# Reshaping a minibinder for KDO 8-phosphate phosphatase

Our target was 3-deoxy-D-manno-octulosonate 8-phosphate phosphatase from Ignavibacteria.

Target sequence: MKNELLKILSDVKLFLFDLDGVLIHNEDLTDSQTKLVIEEIKNFSNELSVLGLKFGIVTARNKDELITELEKSGNIILIHSTLEKVNAVTELLDRLKLNFSNVFYAGDEVLDLPLLSKVGFSASPSWAKRDVKRSVKYIFKGNNIKSILSELLDALKNIRN

Starting binder: MSRFEKSNLSRPTAFIVYRIYLEIKRVSKTKEQYDNHLEYLNGKKGREEVKRLIRVNAKTDDIKEIDEALEVLIEMVRLARNGKEEYVRRAL

Predicted structure:
Amino acid sequence: MKNELLKILSDVKLFLFDLDGVLIHNEDLTDSQTKLVIEEIKNFSNELSVLGLKFGIVTARNKDELITELEKSGNIILIHSTLEKVNAVTELLDRLKLNFSNVFYAGDEVLDLPLLSKVGFSASPSWAKRDVKRSVKYIFKGNNIKSILSELLDALKNIRN
Amino acid sequence: MSRFEKSNLSRPTAFIVYRIYLEIKRVSKTKEQYDNHLEYLNGKKGREEVKRLIRVNAKTDDIKEIDEALEVLIEMVRLARNGKEEYVRRAL
């Protein structure tokens, strides 16, 4: 990650991700695959918490068993059941006393574009639509959730040293 | 309320409408979830936000086309909600 991006990343205090198309790449997860995804997300949330950083998910998906399981972690901010991501995040920022320069957001599709355009650090996975990838500050190199989250965590640890 | 066997949308606008539809379909598993999205799309805030999304991403200032595009999207979502996905592409 280039030094200009690391400087922007150093101002981020809230890390937000879309769920479907970013943290979940396959729609037809088995029960065992679902448990692995939940474990990876919870582990990442705990790593951010150790660094004093906040983690959340912003999804249009209505509450289901997966979201319910993620809520049990207690340190994952969940915004669900919304297509209006900018307004939902604005309300969250008011509660946290943060502004958009403190926000990282990773998205993959056209519904993410309004929020991607407002956040201080915008990102996408490598499998996102071309116009989304062209609009973000950073495209993850990894091709799965574990590698993407590790890539971000490594960058954060480098900043803190 | 269906107006569609065939819309008059330009190709760029139709493409953006279809992408938005696919996103809504991806996150909708039940009739209730589809109904929640339809309520948003028909609400004042939802209409304004989605029209802006269409305008920006289709690169059009044609207000009539943008209005038609939103109505096409709503019909596509309603078709999917009712298990009639084979008619979705015909609405474009």

Every structure and binding outcome here was predicted by computation, and none was measured.

## 1. Positions 19, 37 and 53

The first mutant, Arg19Asn with His37Leu and Leu53Tyr, was strongly disfavored by the calculation. In the baseline, our best design so far, Arg19 on helix 1 formed salt bridges with target Glu109 and Asp131. His37 on helix 2 grazed target Ala60, while Leu53 on helix 3 rested against target Leu111 and Pro114. Tyrosine may have crowded that patch, but without a reliable model of the complex we could not tell.

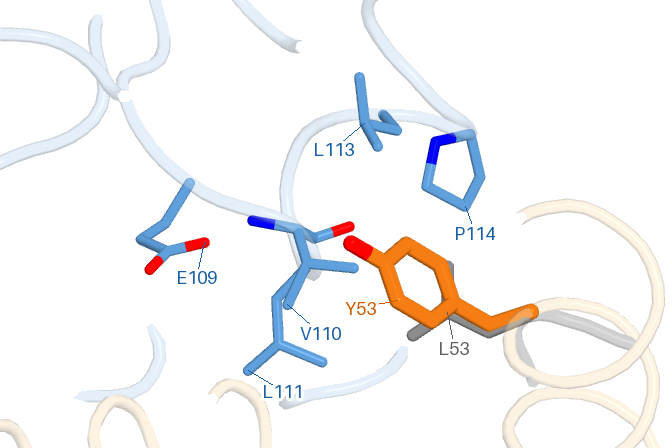
Leu53Tyr, overlaid on the earlier pose near target Leu111 and Pro114, with the old side chain gray, the new one orange and target residues blue. Dashes in these pictures mark polar contacts in a single prediction; the description keeps to bonds found in a majority of the models.

## 2. Position 23

Glu23His, on helix 1, was disfavored. Glutamate had sat near the like charges of target Asp18 and Asp108 while packing against Glu109 and Leu111; histidine kept only Leu111. Binder Arg19 also lost its bridge to target Asp131. Apparently, removing a repulsive charge was not enough.

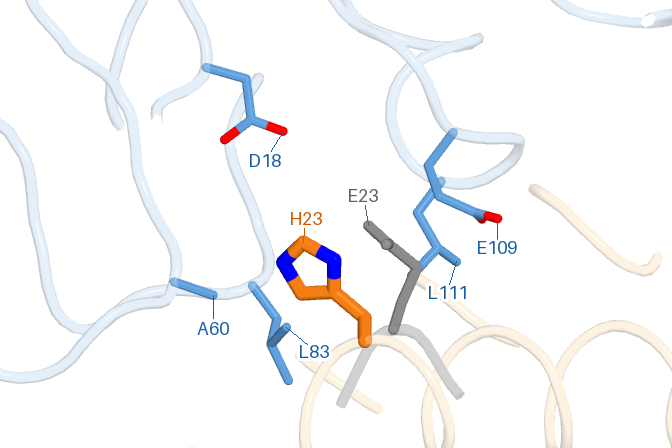
Glu23His among target Asp18, Glu109 and Leu111.

## 3. Positions 23, 26 and 27

The calculation went heavily against Glu23Tyr, Arg26Ile and Val27Ile, all on helix 1, and yielded no dependable pose. Arg26 had bridged to target Asp108 and hydrogen-bonded to the Asp20 backbone, while Val27 nestled against target Asp20, Ala60 and Arg61. Greasier side chains plausibly suited these acidic loops poorly.

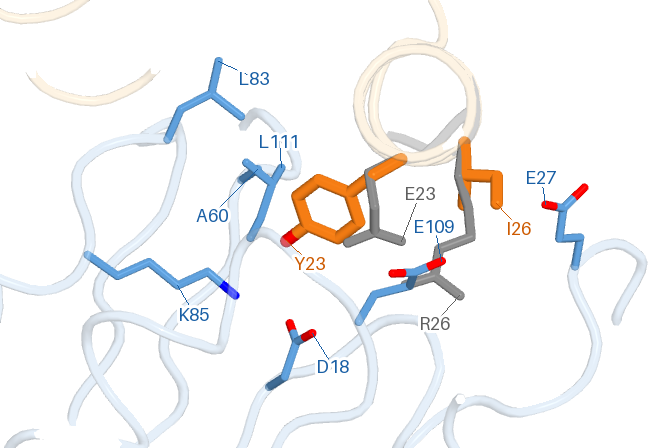
Glu23Tyr and Arg26Ile, superimposed on the earlier pose near target Asp18, Glu27 and Glu109.

## 4. Position 19

Arg19Ala left the prediction about level, so the baseline stayed. Alanine surrendered both salt bridges and touched target Leu111 instead of Val110, while binder Arg26 picked up a bridge to target Asp18. So here is a useful lesson: conspicuous salt bridges can be dispensable, perhaps because neighbors compensate.

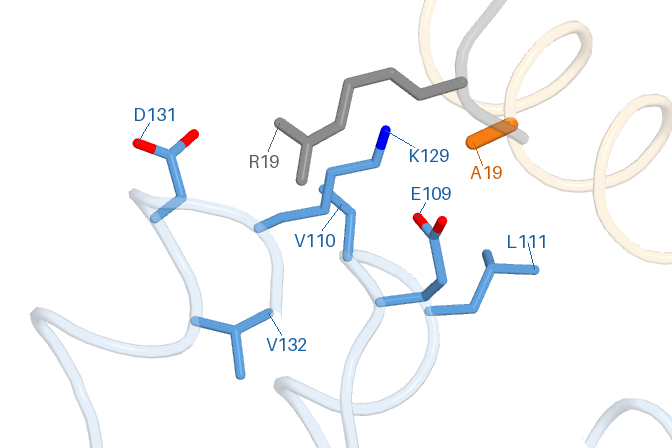
Arg19Ala beside target Glu109, Leu111 and Asp131.

## 5. Positions 19, 33 and 49

Arg19Glu, Gln33Tyr and Glu49Leu were sharply disfavored, leaving no trustworthy pose. Gln33 on helix 2 had only brushed target Asn62, and Glu49 on helix 3 had no stable partner. Our natural suspect was the charge reversal at 19, facing target Glu109 and Asp131, though it was never tested alone.

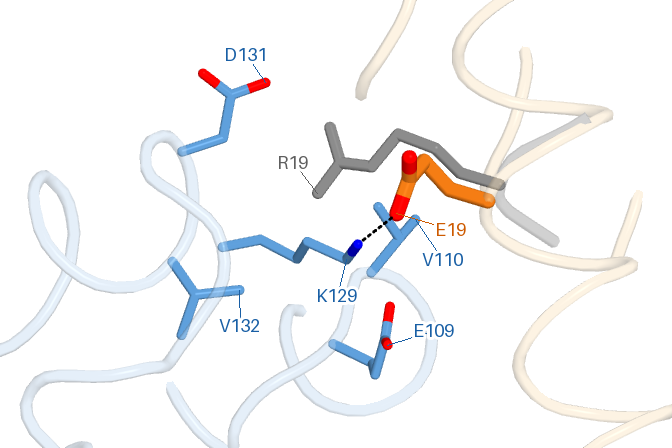
Arg19Glu near target Glu109 and Asp131.

## 6. Positions 20, 37 and 52

Ile20Met, His37Gln and Arg52Lys were strongly favored, and all three entered the baseline. Methionine on helix 1 kept isoleucine's packing against target Leu111. Glutamine turned a glancing contact into a hydrogen bond with the target's Ala60 backbone. On helix 3, where arginine had no consistent partner, lysine formed a salt bridge with target Glu84. New polar anchors on two helices probably helped, although we could not divide the credit.

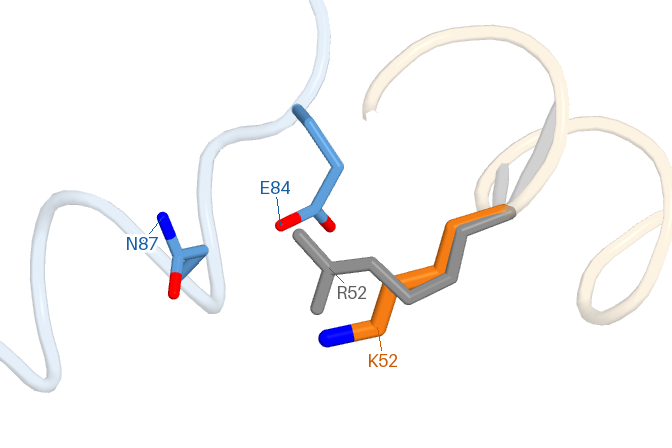
Arg52Lys by target Glu84 and Asn87, with the old binder overlaid on the new pose.

## 7. Position 41

The calculation disfavored Leu41Met, on helix 2. Neither side chain held a contact with the target, yet binder Phe15, Arg19 and Tyr40 lost their packing against target Val110, Leu111 and Thr82, respectively. The effect was presumably indirect, perhaps through how the helices sat together.

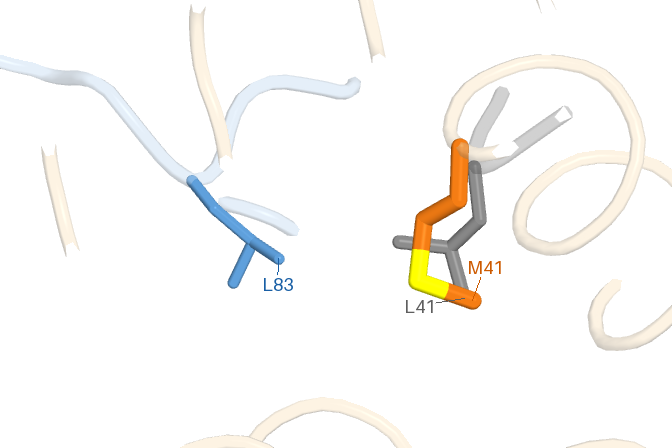
Leu41Met with target Leu83.

## 8. Position 49

Glu49Asp was favored and became the baseline. By now, Glu49 hydrogen-bonded to target Thr82 and lay against Glu84. Aspartate kept both contacts, despite bringing its charge near Glu84's. Meanwhile, binder Lys45 gained a hydrogen bond to target Thr82, and Lys52 settled against target Asn87. The shorter side chain may have let helix 3 sit more snugly.

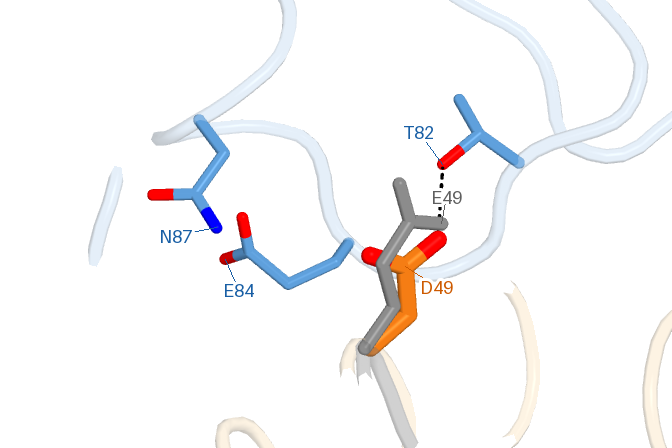
Glu49Asp beside target Thr82, Glu84 and Asn87.

## 9. Positions 26, 29 and 56

Arg26Gln, Lys29His and Val56Trp were heavily disfavored. Glutamine still touched target Asp20 but lost the backbone hydrogen bond and the Asp108 salt bridge. In the binder's loop, histidine gave up lysine's faint contact with target Glu27 and Asp28. Tryptophan on helix 3 added target Leu113 to valine's Pro114 contact, but binder Asn57 lost Pro114. Extra bulk apparently could not offset those losses.

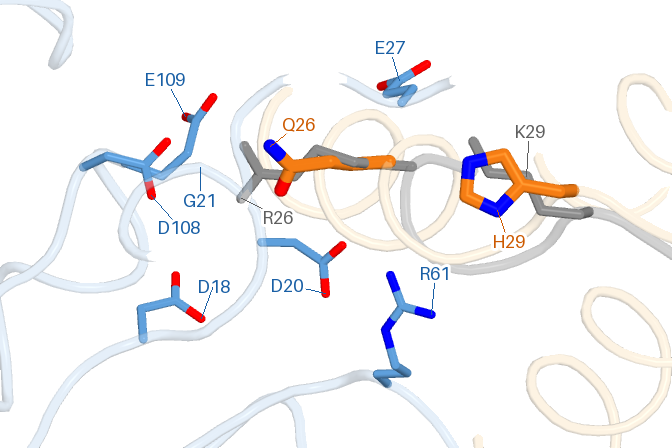
Arg26Gln and Lys29His near target Asp20, Glu27 and Asp108.

## 10. Positions 19, 33 and 37

The calculation came out against Arg19Gln, Gln33Gly and Gln37His. Gln19 kept target Leu111 but lost the Glu109 bridge, while His37 preserved hydrogen bonds to target Ala60 and Asn62. Binder Lys45 let go of target Thr82. Since alanine had been tolerated at 19, the lost bridge was a doubtful explanation; glycine may instead have loosened helix 2.

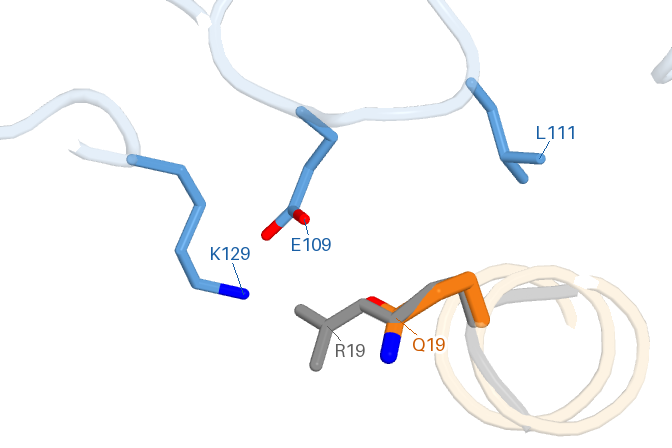
Arg19Gln with target Glu109, Leu111 and Lys129.

## 11. Position 33

Gln33Asp was essentially neutral in the calculation and was not kept. Glutamine had skimmed target Asn62 and Asp64, and aspartate skimmed only Asn62. This side chain at the rim seemed to contribute little.

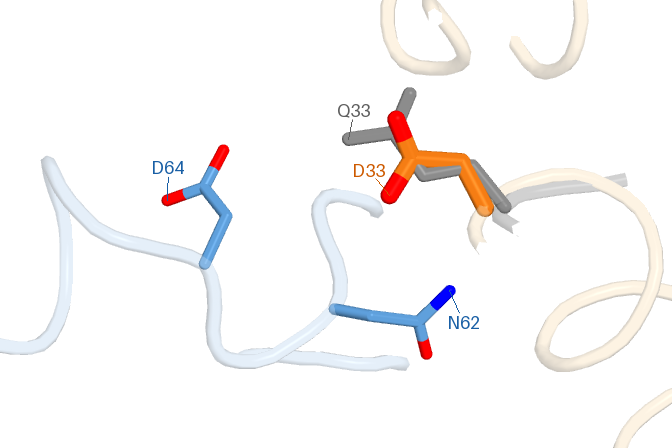
Gln33Asp near target Asn62 and Asp64.

## 12. Positions 23, 45 and 53

Glu23Asp, Lys45Met and Leu53Asp were strongly disfavored, and no convincing complex emerged. Position 23 remained acidic, methionine could not replace lysine's hydrogen bond to target Thr82, and Leu53 had been lying against target Leu83 and Glu84. An aspartate between a hydrophobic residue and another acid was likely costly.

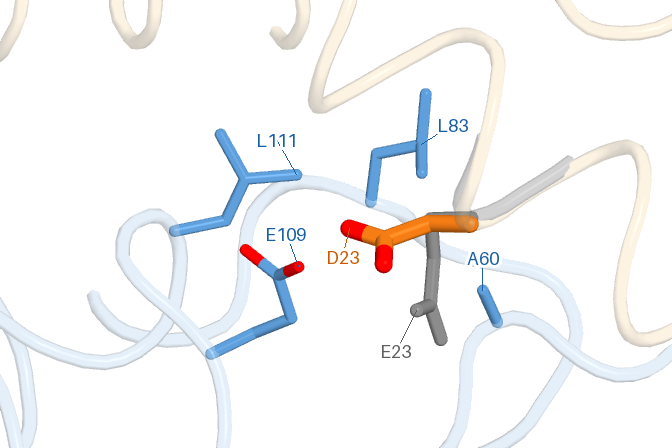
Glu23Asp, placed on the earlier pose near target Ala60, Leu83 and Leu111.

## 13. Positions 23, 52 and 57

Glu23Arg, Lys52His and Asn57Ser were disfavored. Where glutamate had faced a like charge, arginine bridged to target Asp18, Asp108 and Asp112, though it also approached Lys85. But look at helix 3: His52 lost the salt bridge to target Glu84 and the hydrogen bond to Asn87, and Ser57 scarcely reached Pro114. Those losses may have outweighed the new bridges.

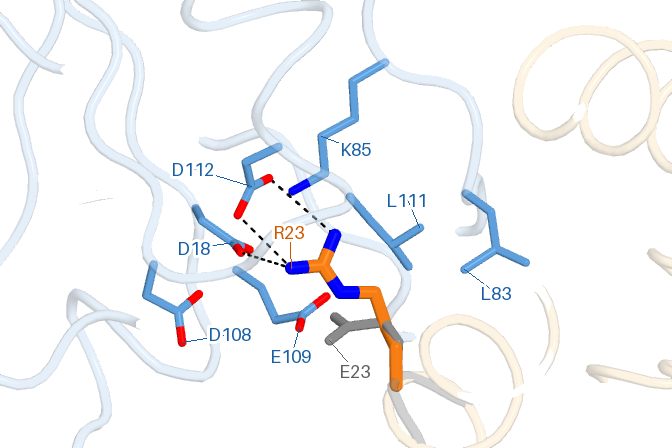
Glu23Arg among target Asp18, Lys85, Asp108 and Asp112.

## 14. Positions 23, 40 and 53

The calculation strongly disfavored Glu23Lys, Tyr40Arg and Leu53Ile. Lys23 bridged to target Asp18, with Lys85 nearby, and Ile53 kept leucine's partners. On helix 2, Tyr40 had covered target Thr82 and Leu83 and hydrogen-bonded to the Leu83 backbone; arginine moved that bond to Ser81. Binder Lys45 and Asp49 both lost their bonds to target Thr82, suggesting that the aromatic ring had organized this patch.

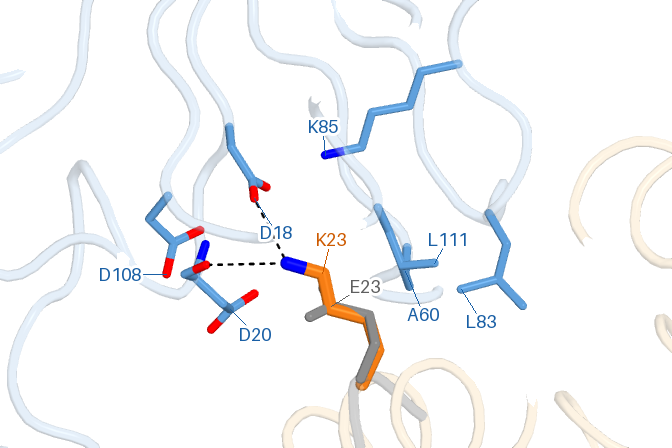
Glu23Lys near target Asp18, Asp20 and Lys85.

## 15. Positions 26, 37 and 45

Arg26Phe, Gln37Ile and Lys45Glu were also heavily disfavored, with no reliable pose. The old side chains had hydrogen-bonded to three target sites: Asp20, the Ala60 and Asn62 pair, and Thr82. None of the new side chains would normally donate a hydrogen bond, which may explain the collapse.

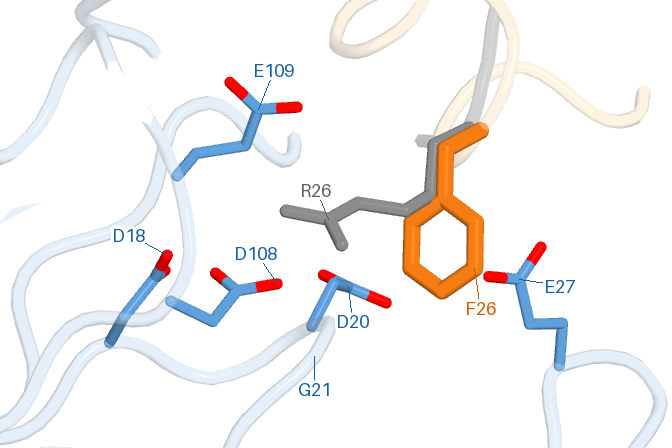
Arg26Phe, overlaid on the earlier pose near target Asp20 and Asp108.

## 16. Positions 16, 24 and 29

For Ile16Phe, Ile24Asp and Lys29Leu, the calculation was strongly unfavorable and the docking uncertain. On helix 1, Ile16 had grazed target Val110 and Leu111, while Ile24 leaned on target Leu83. Lys29 had made only faint contacts. Putting a charge against Leu83 was one plausible cause, and crowding by phenylalanine another.

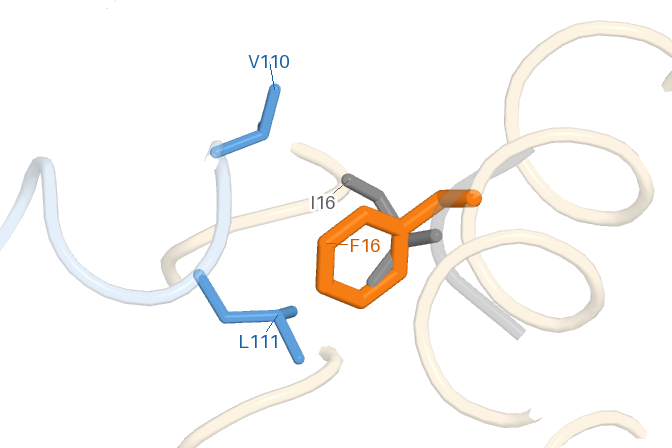
Ile16Phe, superimposed on the earlier pose beside target Val110 and Leu111.

## 17. Positions 22, 23 and 57

Leu22Lys, Glu23Lys and Asn57Leu were favored, and together formed the new baseline. Position 22, on helix 1, had no lasting target contact before or after. Lys23 exchanged repulsion for a salt bridge with target Asp18, hydrogen-bonded to the Asp20 backbone and lay along Ala60, Leu83 and Leu111. Leu57 added target Leu111 to asparagine's Pro114 contact.

Remember that mutant 14 also carried Lys23. This time Tyr40 and the Thr82 bonds survived, which may account for the difference, though no replacement was isolated.

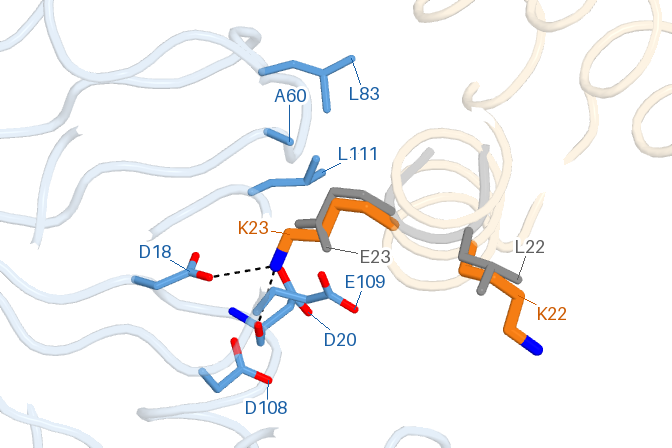
Glu23Lys and Leu22Lys with target Asp18, Asp20, Leu83 and Leu111.

## 18. Positions 16, 19 and 52

Ile16Phe, Arg19Lys and Lys52His were strongly disfavored and gave no credible pose. Lysine preserved the charge that had paired with target Glu109. Histidine at 52 had previously lost the polar bonds to target Glu84 and Asn87, and phenylalanine again added bulk near target Val110. Both had appeared in disfavored mutants, but neither was tested alone.

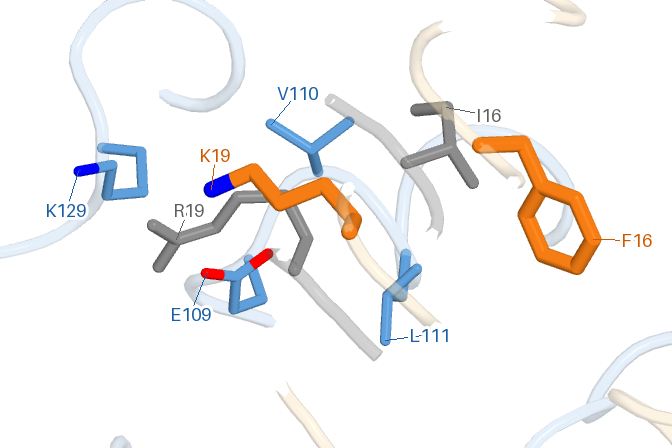
Arg19Lys and Ile16Phe, placed on the earlier pose near target Glu109, Val110 and Leu111.

## What the predictions favored

The best design was mutant 17, carrying Ile20Met, Leu22Lys, Glu23Lys, His37Gln, Glu49Asp, Arg52Lys and Asn57Leu. The calculation strongly favored it over the start and modelled its interface confidently.

Final binder: MSRFEKSNLSRPTAFIVYRMYKKIKRVSKTKEQYDNQLEYLNGKKGREDVKKLIRVLAKTDDIKEIDEALEVLIEMVRLARNGKEEYVRRAL

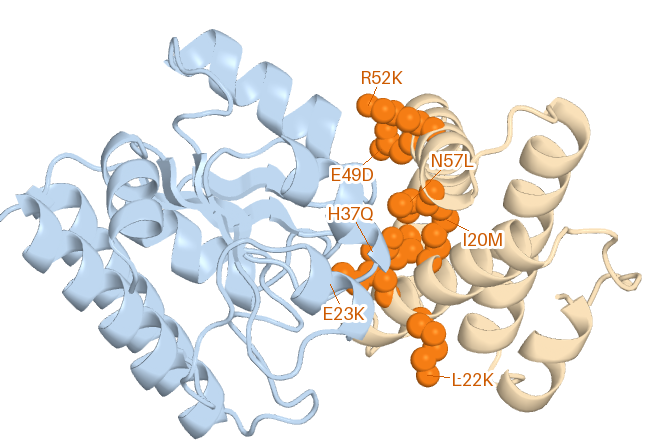
The final complex, with the target pale blue, the binder pale orange and side chains that differ from the start as orange spheres.

So what did this target want? At its acidic cluster of Asp18, Asp20 and Asp108, the predictions favored long, positive side chains: binder Lys23 and Arg26. Over target Leu83, Leu111 and Pro114, they favored moderately sized hydrophobic ones: binder Met20, Ile24, Leu53 and Leu57.

They also favored polar anchors, with binder Gln37 at target Ala60 and Asn62, and binder Tyr40, Lys45, Asp49 and Lys52 along the target's stretch from Thr82 to Asn87. The short acid at 49 was the only gain traced to a single replacement. Binder positions 19 and 33 each tolerated a substantial change.

The predictions argued against acids on the hydrophobic patch, losing the anchors' hydrogen bonds, and new aromatic bulk, although that evidence came from combined replacements. Even binder Leu41, which held no target contact, was best left alone.